The target is a TIGR03618 family F420-dependent PPOX class oxidoreductase from a Chloroflexota bacterium.

Target sequence: MQTDLRPEDLADLLEQPLIGVLATRRADDTILLSPVWWEWRDGGFNVWAEAEDNGKVRHIRRDSRVSFVMANQDWPYKGLEIRADATVSTTDFYGVLRRTADRFLGTEEAEAMVASHAEGVVIRIQPGHVRGWSYEDEV

Starting binder sequence: SKSGDYEIKYTLDKEKKILYVKVESADAADLPAIAAELAEAFEENPELIKTIKVKLELTVNGITRKLGPTHIMSPAFVKGLFFNFDFEPD

Backbone model:
């Protein structure tokens, strides 16, 4: 098993339409775990959200510390965990929405997703602490 | 398992060719069942989906999201529509 891998070493993992799990902190310090659609782009992760009062967005604006993880289910196993401070903005919301919906649903569905949203925000997660692993060398 | 504590109302505006879909639920745990019911309704009425746009108003736990009007292209689209949505209470 290869360890200490970075996102750049896991391009094939990051191209797959995998569910990611985003961890955010509630006001009482308990953790909310959210399965999300995501993209890797421009050296970080983007997760779109439909509104400012999305629960994950409210948590991040209060306490920006997040964890984010994804892994494939098929041999050889690979995964990536990020611990970082996330930010929230409207920058490129429709681009993020279109690209992620295209990856998980397909092109026609992505256009319908874009047309259905009058607004939204992007959660940006640039890697801070990274833990990547792969069993590729055992194939 | 427990489901069905939600209501879905359909209203067709024939002049605008818009189907208004209003969903009310007290619990975000209903979202998978709501998505499945919507997908089934659209699967049973494929010609309707081809000819009209859908505008969705979804109220969960007092929080309202409005989507569309847009064409619903497939049952899979409807099931995916809410995936990143979050109705976590304050």

All structures and binding effects described here are computed estimates, untested by experiment.

## Mutant 1

Given Leu67Thr and Asn84Ala, the model expects greatly diminished binding and finds no reliable pose. In the starting design, our first template, Leu67 lies against the target's Ser116 and His117. The binder's loop residue Asn84 hydrogen-bonds to the backbone of target Trp37 and Trp48. An alanine side chain cannot make these bonds, a plausible source of the loss.

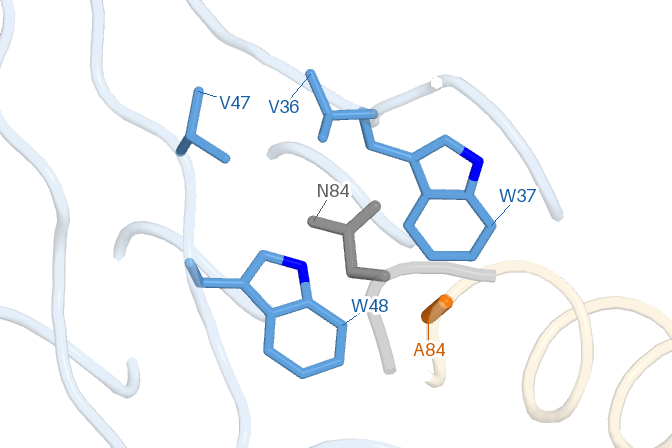
Asn84Ala near target Val36, Trp37 and Trp48, with the old side chain gray, the new one orange and target residues blue. In every panel, a dashed line is a polar contact in that particular model; only those that persist from model to model count as bonds in the text.

## Mutant 2

When Phe83Thr and Glu88Asp are introduced, the predicted complex is tighter. In the binder's second helix, Phe83 spreads across target Ile19, Pro35, Val36 and Trp37, whereas threonine touches only Trp37. Asp88 keeps the salt bridge to target Arg26, and the binder's Asp90 gains a backbone hydrogen bond to target His59. Shorter side chains may let this segment settle more easily. This mutant becomes the template.

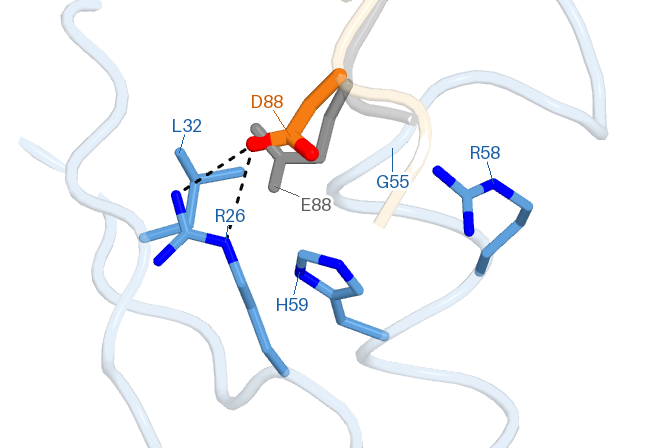
Glu88Asp near target Arg26, Arg58 and His59.

## Mutant 3

Next to the template, the Asn84Met/Asp90Glu mutant is predicted to bind worse. Methionine touches the target's Val36, Trp37 and Trp48 but loses asparagine's hydrogen bonds. Glu90 gains a salt bridge to target Arg26, while the binder's Asp86 loses its own to target Lys56. Nonpolar contact at position 84 seems a poor substitute for hydrogen bonding.

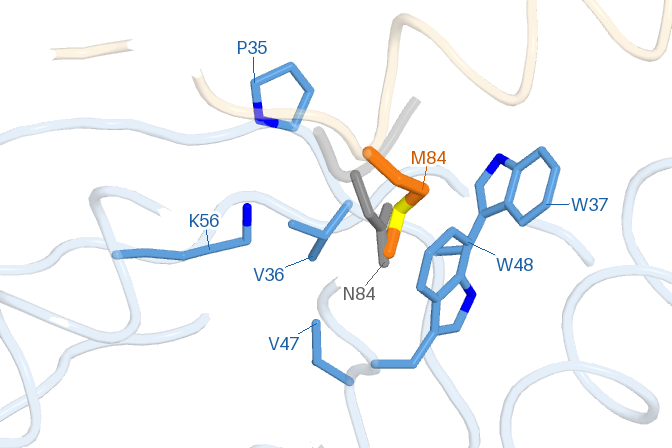
Asn84Met near target Val36, Trp37, Trp48 and Lys56.

## Mutant 4

Ile63Asn with Asp86Gln greatly weakens predicted binding, leaving the pose uncertain. Ile63, on a binder strand, only grazes target Asp53. Asp86 forms a salt bridge with target Lys56 and a hydrogen bond to its backbone. Neutral glutamine gives up that charge pairing, although a polar residue at position 63 could also disturb the binder's fold.

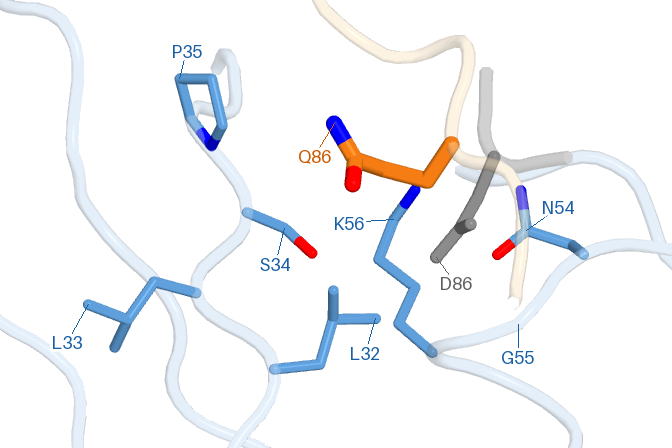
Asp86Gln near target Asn54, Gly55 and Lys56.

## Mutant 5

Leu67Asp, Thr70Trp and Asn84Val together appear to hurt binding badly in the model, which cannot place the binder reliably. The template's Leu67 and Thr70 both rest on target Ser116, and the replacements bring charge and bulk there. Valine also lacks the hydrogen-bonding amide of Asn84. Any of the three could be responsible.

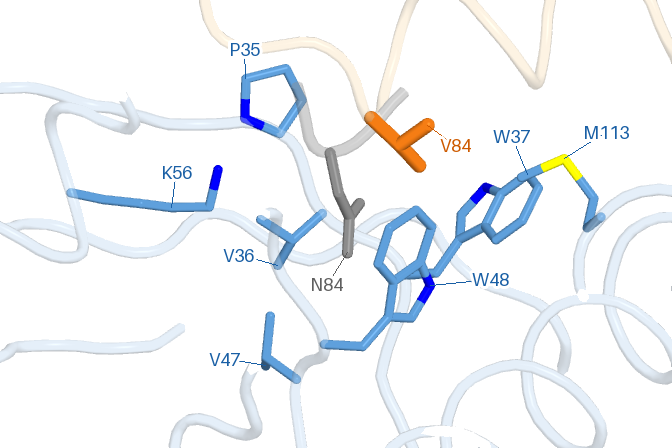
Asn84Val near target Val36, Trp37 and Trp48.

## Mutant 6

Given Leu67Met, Asn84Asp and Asp88Ser, the model expects much poorer binding, with no dependable pose. Methionine keeps position 67 nonpolar. Aspartate resembles asparagine in shape but cannot donate a side-chain hydrogen bond to a backbone carbonyl, and serine removes the charge that pairs with target Arg26. Either polar change could be costly.

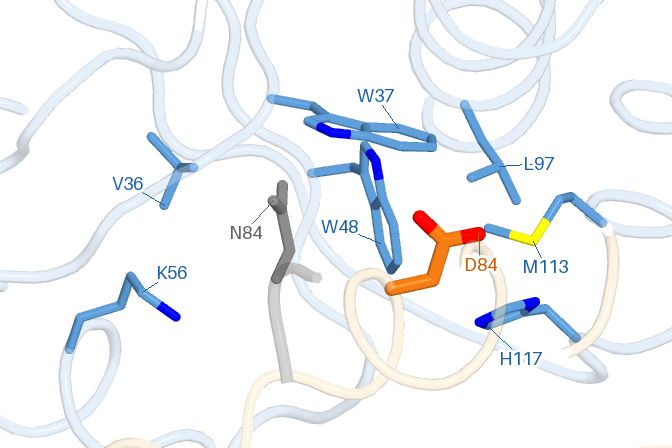
Asn84Asp laid onto the template's pose, near target Val36, Trp37 and Trp48.

## Mutant 7

When Phe77Glu and Asp90Glu are introduced, the predicted complex is far weaker and its arrangement unresolved. The binder's Phe77 covers Glu109, Ala112 and Met113 on a target helix. Glutamate removes that aromatic cover and would put negative charge near Glu109. This is the likelier cause, since Glu90 was compatible with a defined pose in mutant 3.

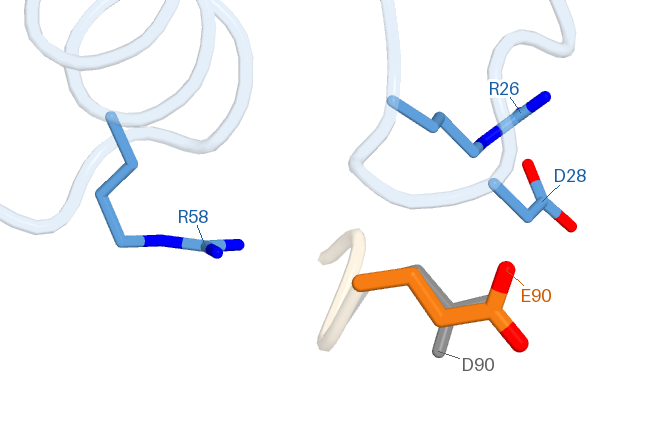
Asp90Glu near target Arg26, Asp28 and Arg58.

## Mutant 8

Compared with the template, the Ala76Leu/Asp86Glu mutant is predicted to bind far worse, and no convincing pose emerges. Ala76 only brushes target Leu105, so leucine may lack room. Glu86 retains the negative charge, but its extra methylene may spoil the close fit with target Asn54, Gly55 and Lys56.

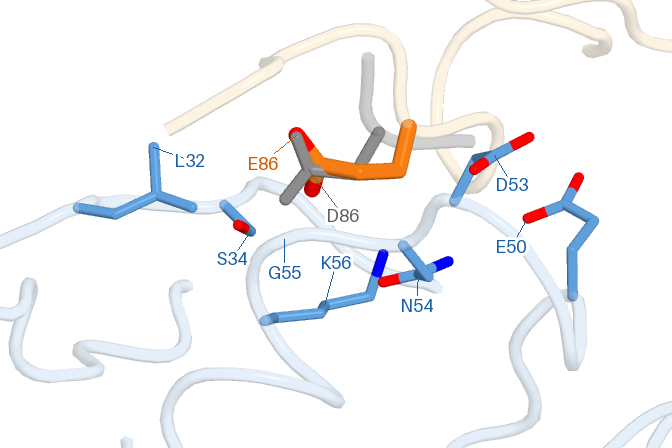
Asp86Glu near target Asn54, Gly55 and Lys56.

## Mutant 9

Asp5Asn with Glu44Lys strengthens predicted binding. Neither position touches the target steadily, before or after. Elsewhere, the binder's Lys50 gains a salt bridge to target Glu108, while its Phe85 loses contact with target Trp48. Making the binder less negative may help, but local contacts do not explain the gain. Both replacements enter the template.

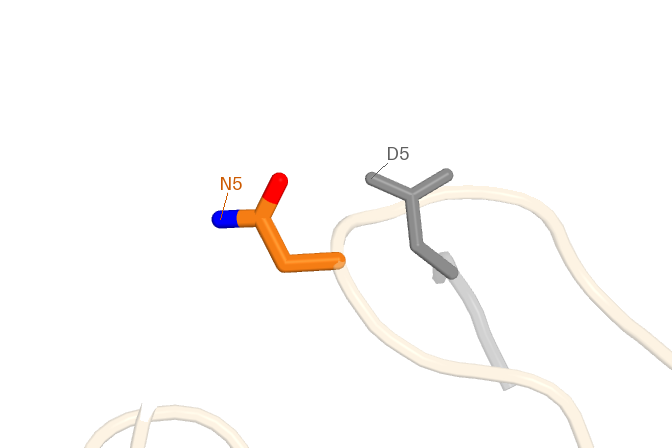
Asp5Asn, with no target residue close enough to be drawn.

## Mutant 10

Met73Gln, Phe85Leu and Asp90Asn together seem to help binding in the model. Gln73 stays against target Glu109 and Ala112 but leaves Glu108, and Leu85 touches target Glu50 as phenylalanine did. Asn90 gives up a salt bridge to target Arg62 and a hydrogen bond to the Ala27 backbone. These mostly lost contacts do not account for the improvement. All three replacements are carried forward.

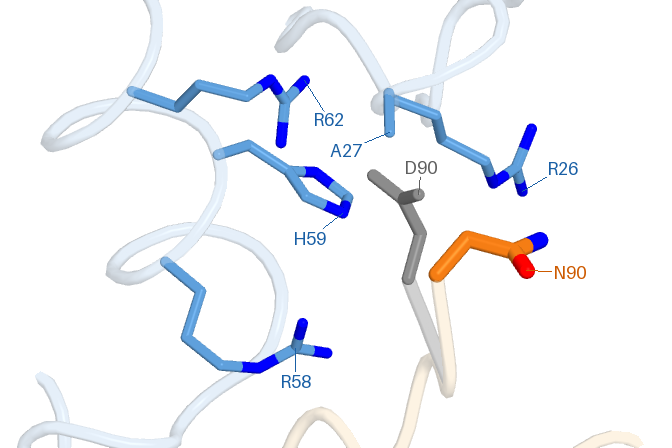
Asp90Asn near target Arg26, Ala27, Arg58 and Arg62.

## Mutant 11

Given Leu85Asn and Asp88Ile, the model expects sharply diminished binding and settles on no clear pose. Asparagine replaces a nonpolar side chain lying against target Glu50. In this template, Asp88 forms a salt bridge with target Arg26 and a hydrogen bond with His59. Isoleucine's side chain can do neither, which probably suits this basic patch poorly.

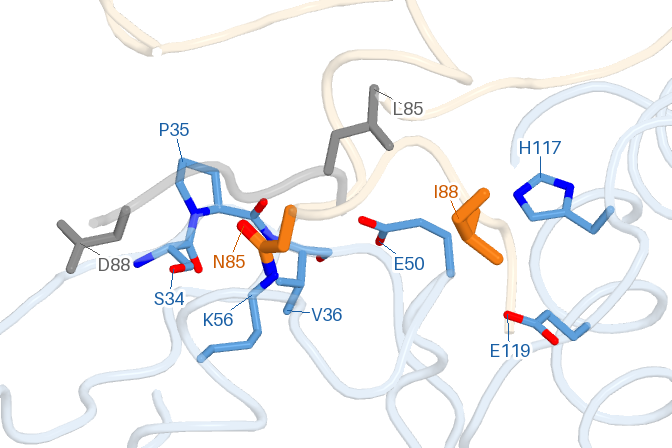
Asp88Ile and Leu85Asn laid onto the template's pose, with target Ser34, Glu50 and Lys56.

## Mutant 12

When Ile63Val, Leu81Ile and Thr83Val are introduced, the modelled complex is much weaker and its pose unreliable. In the template, Ile63 skims target Asp53, Leu81 rests on target Met113, and Thr83 on target Trp37. All three replacements are conservative, and the contacts offer no clear explanation. Branching near the backbone may make Ile81 fit its helix less well.

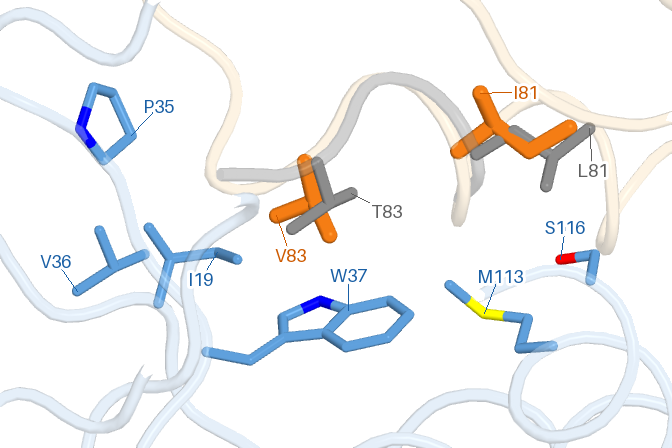
Thr83Val and Leu81Ile near target Trp37 and Met113.

## Mutant 13

Next to the template, the Thr83Val/Asn90Asp mutant is predicted to bind better. Valine exchanges threonine's hydroxyl for a methyl group and touches target Trp48 as well as Trp37. Asp90 restores the salt bridge to target Arg62 and the hydrogen bond to the Ala27 backbone. Both may contribute, and Val83 now seems an unlikely cause of mutant 12's loss. This mutant becomes the template.

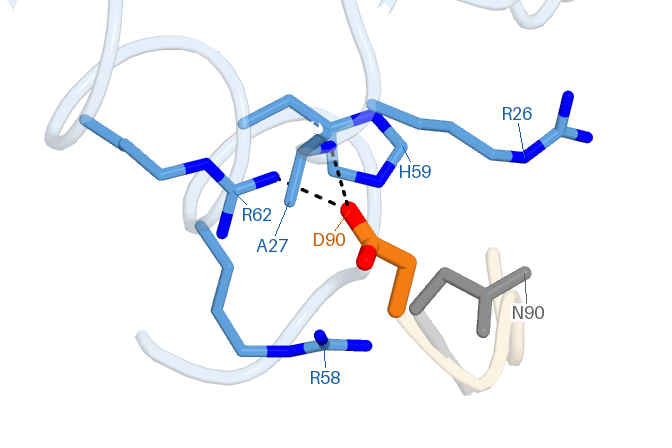
Asn90Asp near target Arg26, Ala27, Arg58 and Arg62.

## Mutant 14

Leu67Asn with Asn84Arg severely weakens predicted binding, and the binder has no well-defined placement. Position 67 loses its nonpolar side chain against target His117. Arginine can donate hydrogen bonds, but is probably too long to reproduce those of Asn84 with the backbone of target Trp37 and Trp48.

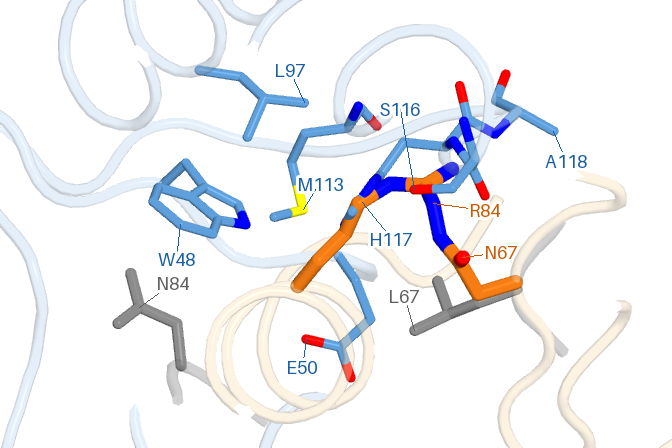
Asn84Arg and Leu67Asn laid onto the template's pose, with target Trp48, Ser116 and His117.

## Mutant 15

Gly80Lys and Leu85Ile appear very harmful to binding in the model. Gly80 lies just within reach of target Trp37, Trp48 and Met113. Lysine adds contact with target Leu105 and a salt bridge to Glu109, while Ile85 still touches target Glu50. However, the binder's Asn84 loses its hydrogen bond to Trp37, and Asp86 its salt bridge to target Lys56. Added bulk may displace the binding loop.

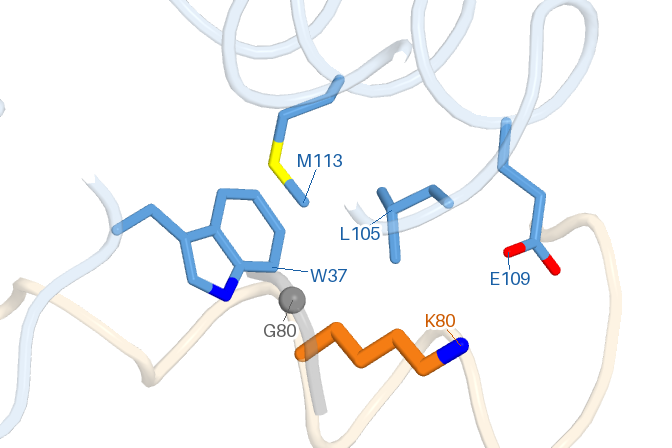
Gly80Lys near target Trp37, Leu105, Glu109 and Met113.

## Mutant 16

Given Gly80Ala and Val83Leu, the model expects diminished binding. Alanine touches target Trp37 and Leu105, but leucine loses valine's contact with target Trp48. The binder's Asn84 again loses its hydrogen bond to Trp37, and its Asp90 approaches the like-charged target Asp28. Even modest enlargement of this helical pair may unseat the adjoining loop.

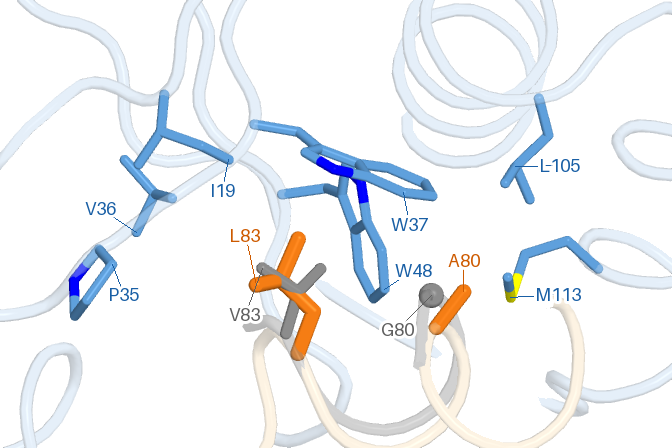
Val83Leu and Gly80Ala near target Trp37, Trp48 and Leu105.

## Mutant 17

When Leu67Tyr, Phe77Tyr and Pro89Leu are introduced, the predicted complex is far weaker. Position 67 still touches target His117, and position 89 still only grazes target Arg58. Tyr77 gains a hydrogen bond to target Ser116 but leaves Glu109, while the binder loses its bonds from Lys50 to target Glu108 and from Thr70 to target Ala112. A shift along the target helix, or a loop loosened by losing proline, may be responsible.

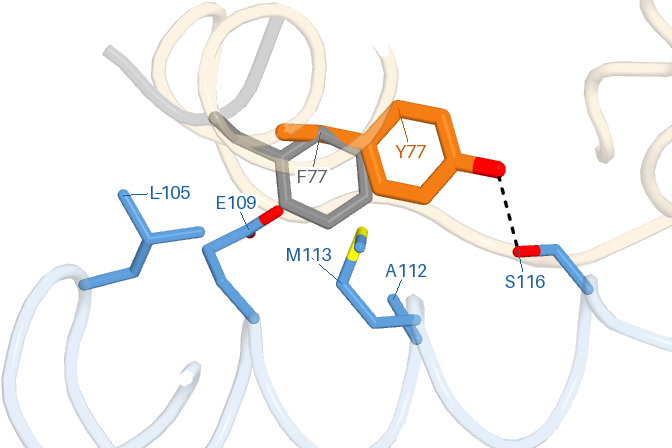
Phe77Tyr near target Glu109, Ala112, Met113 and Ser116.

## Mutant 18

Relative to the template, the Gly68Lys/Val83Phe mutant is predicted to bind worse. Lys68 keeps the backbone hydrogen bond to target Ser116 and adds contact with Ala118. Phe83 regains its broad contact with target Ile19, Pro35 and Val36, but the binder's Asn84 loses hydrogen bonds to target Trp48 and Asn54. Together with mutants 2 and 16, this suggests that bulk at position 83 compromises the fit.

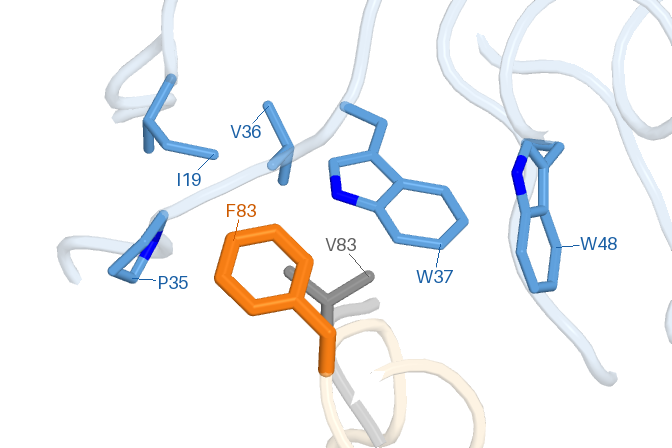
Val83Phe near target Ile19, Pro35, Val36, Trp37 and Trp48.

## Mutant 19

Asn84Glu with Asp90Trp greatly weakens predicted binding and yields no trustworthy pose. Glutamate is longer than asparagine and lacks its amide donor, while tryptophan cannot form the salt bridge to target Arg62. Both replacements remove the chemistry behind polar contacts in the template.

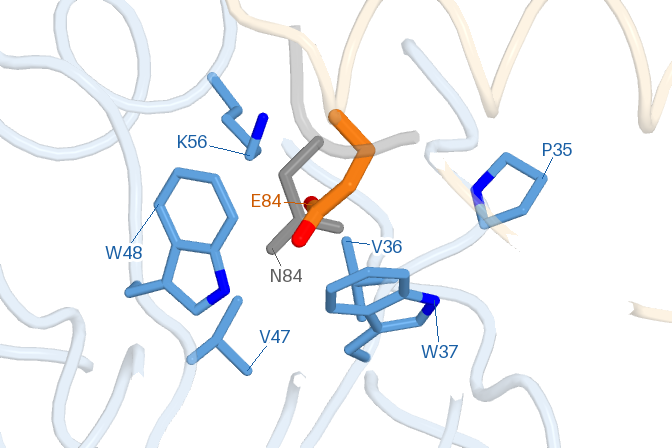
Asn84Glu near target Val36, Trp37, Trp48 and Lys56.

## What the predictions favor

The best design is mutant 13, with a confidently modelled interface and far better predicted binding than the start. It carries Asp5Asn, Glu44Lys, Met73Gln, Phe83Val, Phe85Leu and Glu88Asp.

Final binder sequence: SKSGNYEIKYTLDKEKKILYVKVESADAADLPAIAAELAEAFEKNPELIKTIKVKLELTVNGITRKLGPTHIQSPAFVKGLFVNLDFDPD

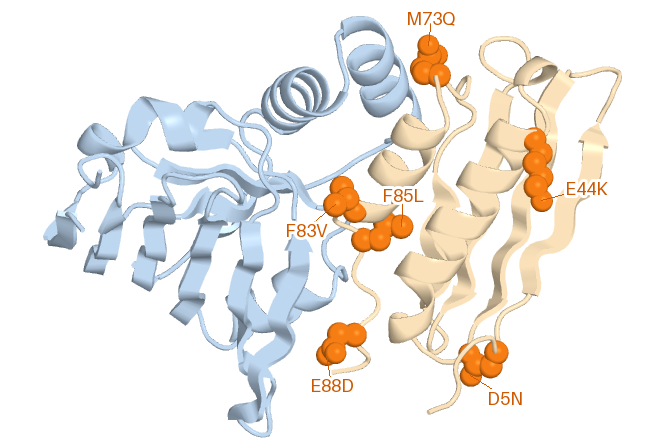
The final complex, with the target pale blue, the binder pale orange and side chains that differ from the start as orange spheres.

Because every mutant combines replacements, individual preferences remain inferences. The predictions most consistently favor asparagine at binder position 84, hydrogen-bonded to the backbone of target Trp37 and Trp48. Every mutant replacing it fares worse. Nearby, they favor glycine at 80, a compact valine at 83 against the two tryptophans, and leucine at 85 against target Glu50.

The target's basic surface appears to suit short acidic side chains on the binder: Asp86 for Lys56, Asp88 for Arg26 and His59, and Asp90 for Arg62, although asparagine is tolerated at 90. Along the target's helix and following loop, the favored design places Phe77 and Leu81 against Met113, Leu67 against His117, and Lys50 beside Glu108.

The predictions argue against enlarging positions 80 and 83, lengthening or neutralizing Asp86, removing the charge at 88, and making position 77 acidic. Extra contacts appear to be a poor bargain when they cost the hydrogen bonds of Asn84.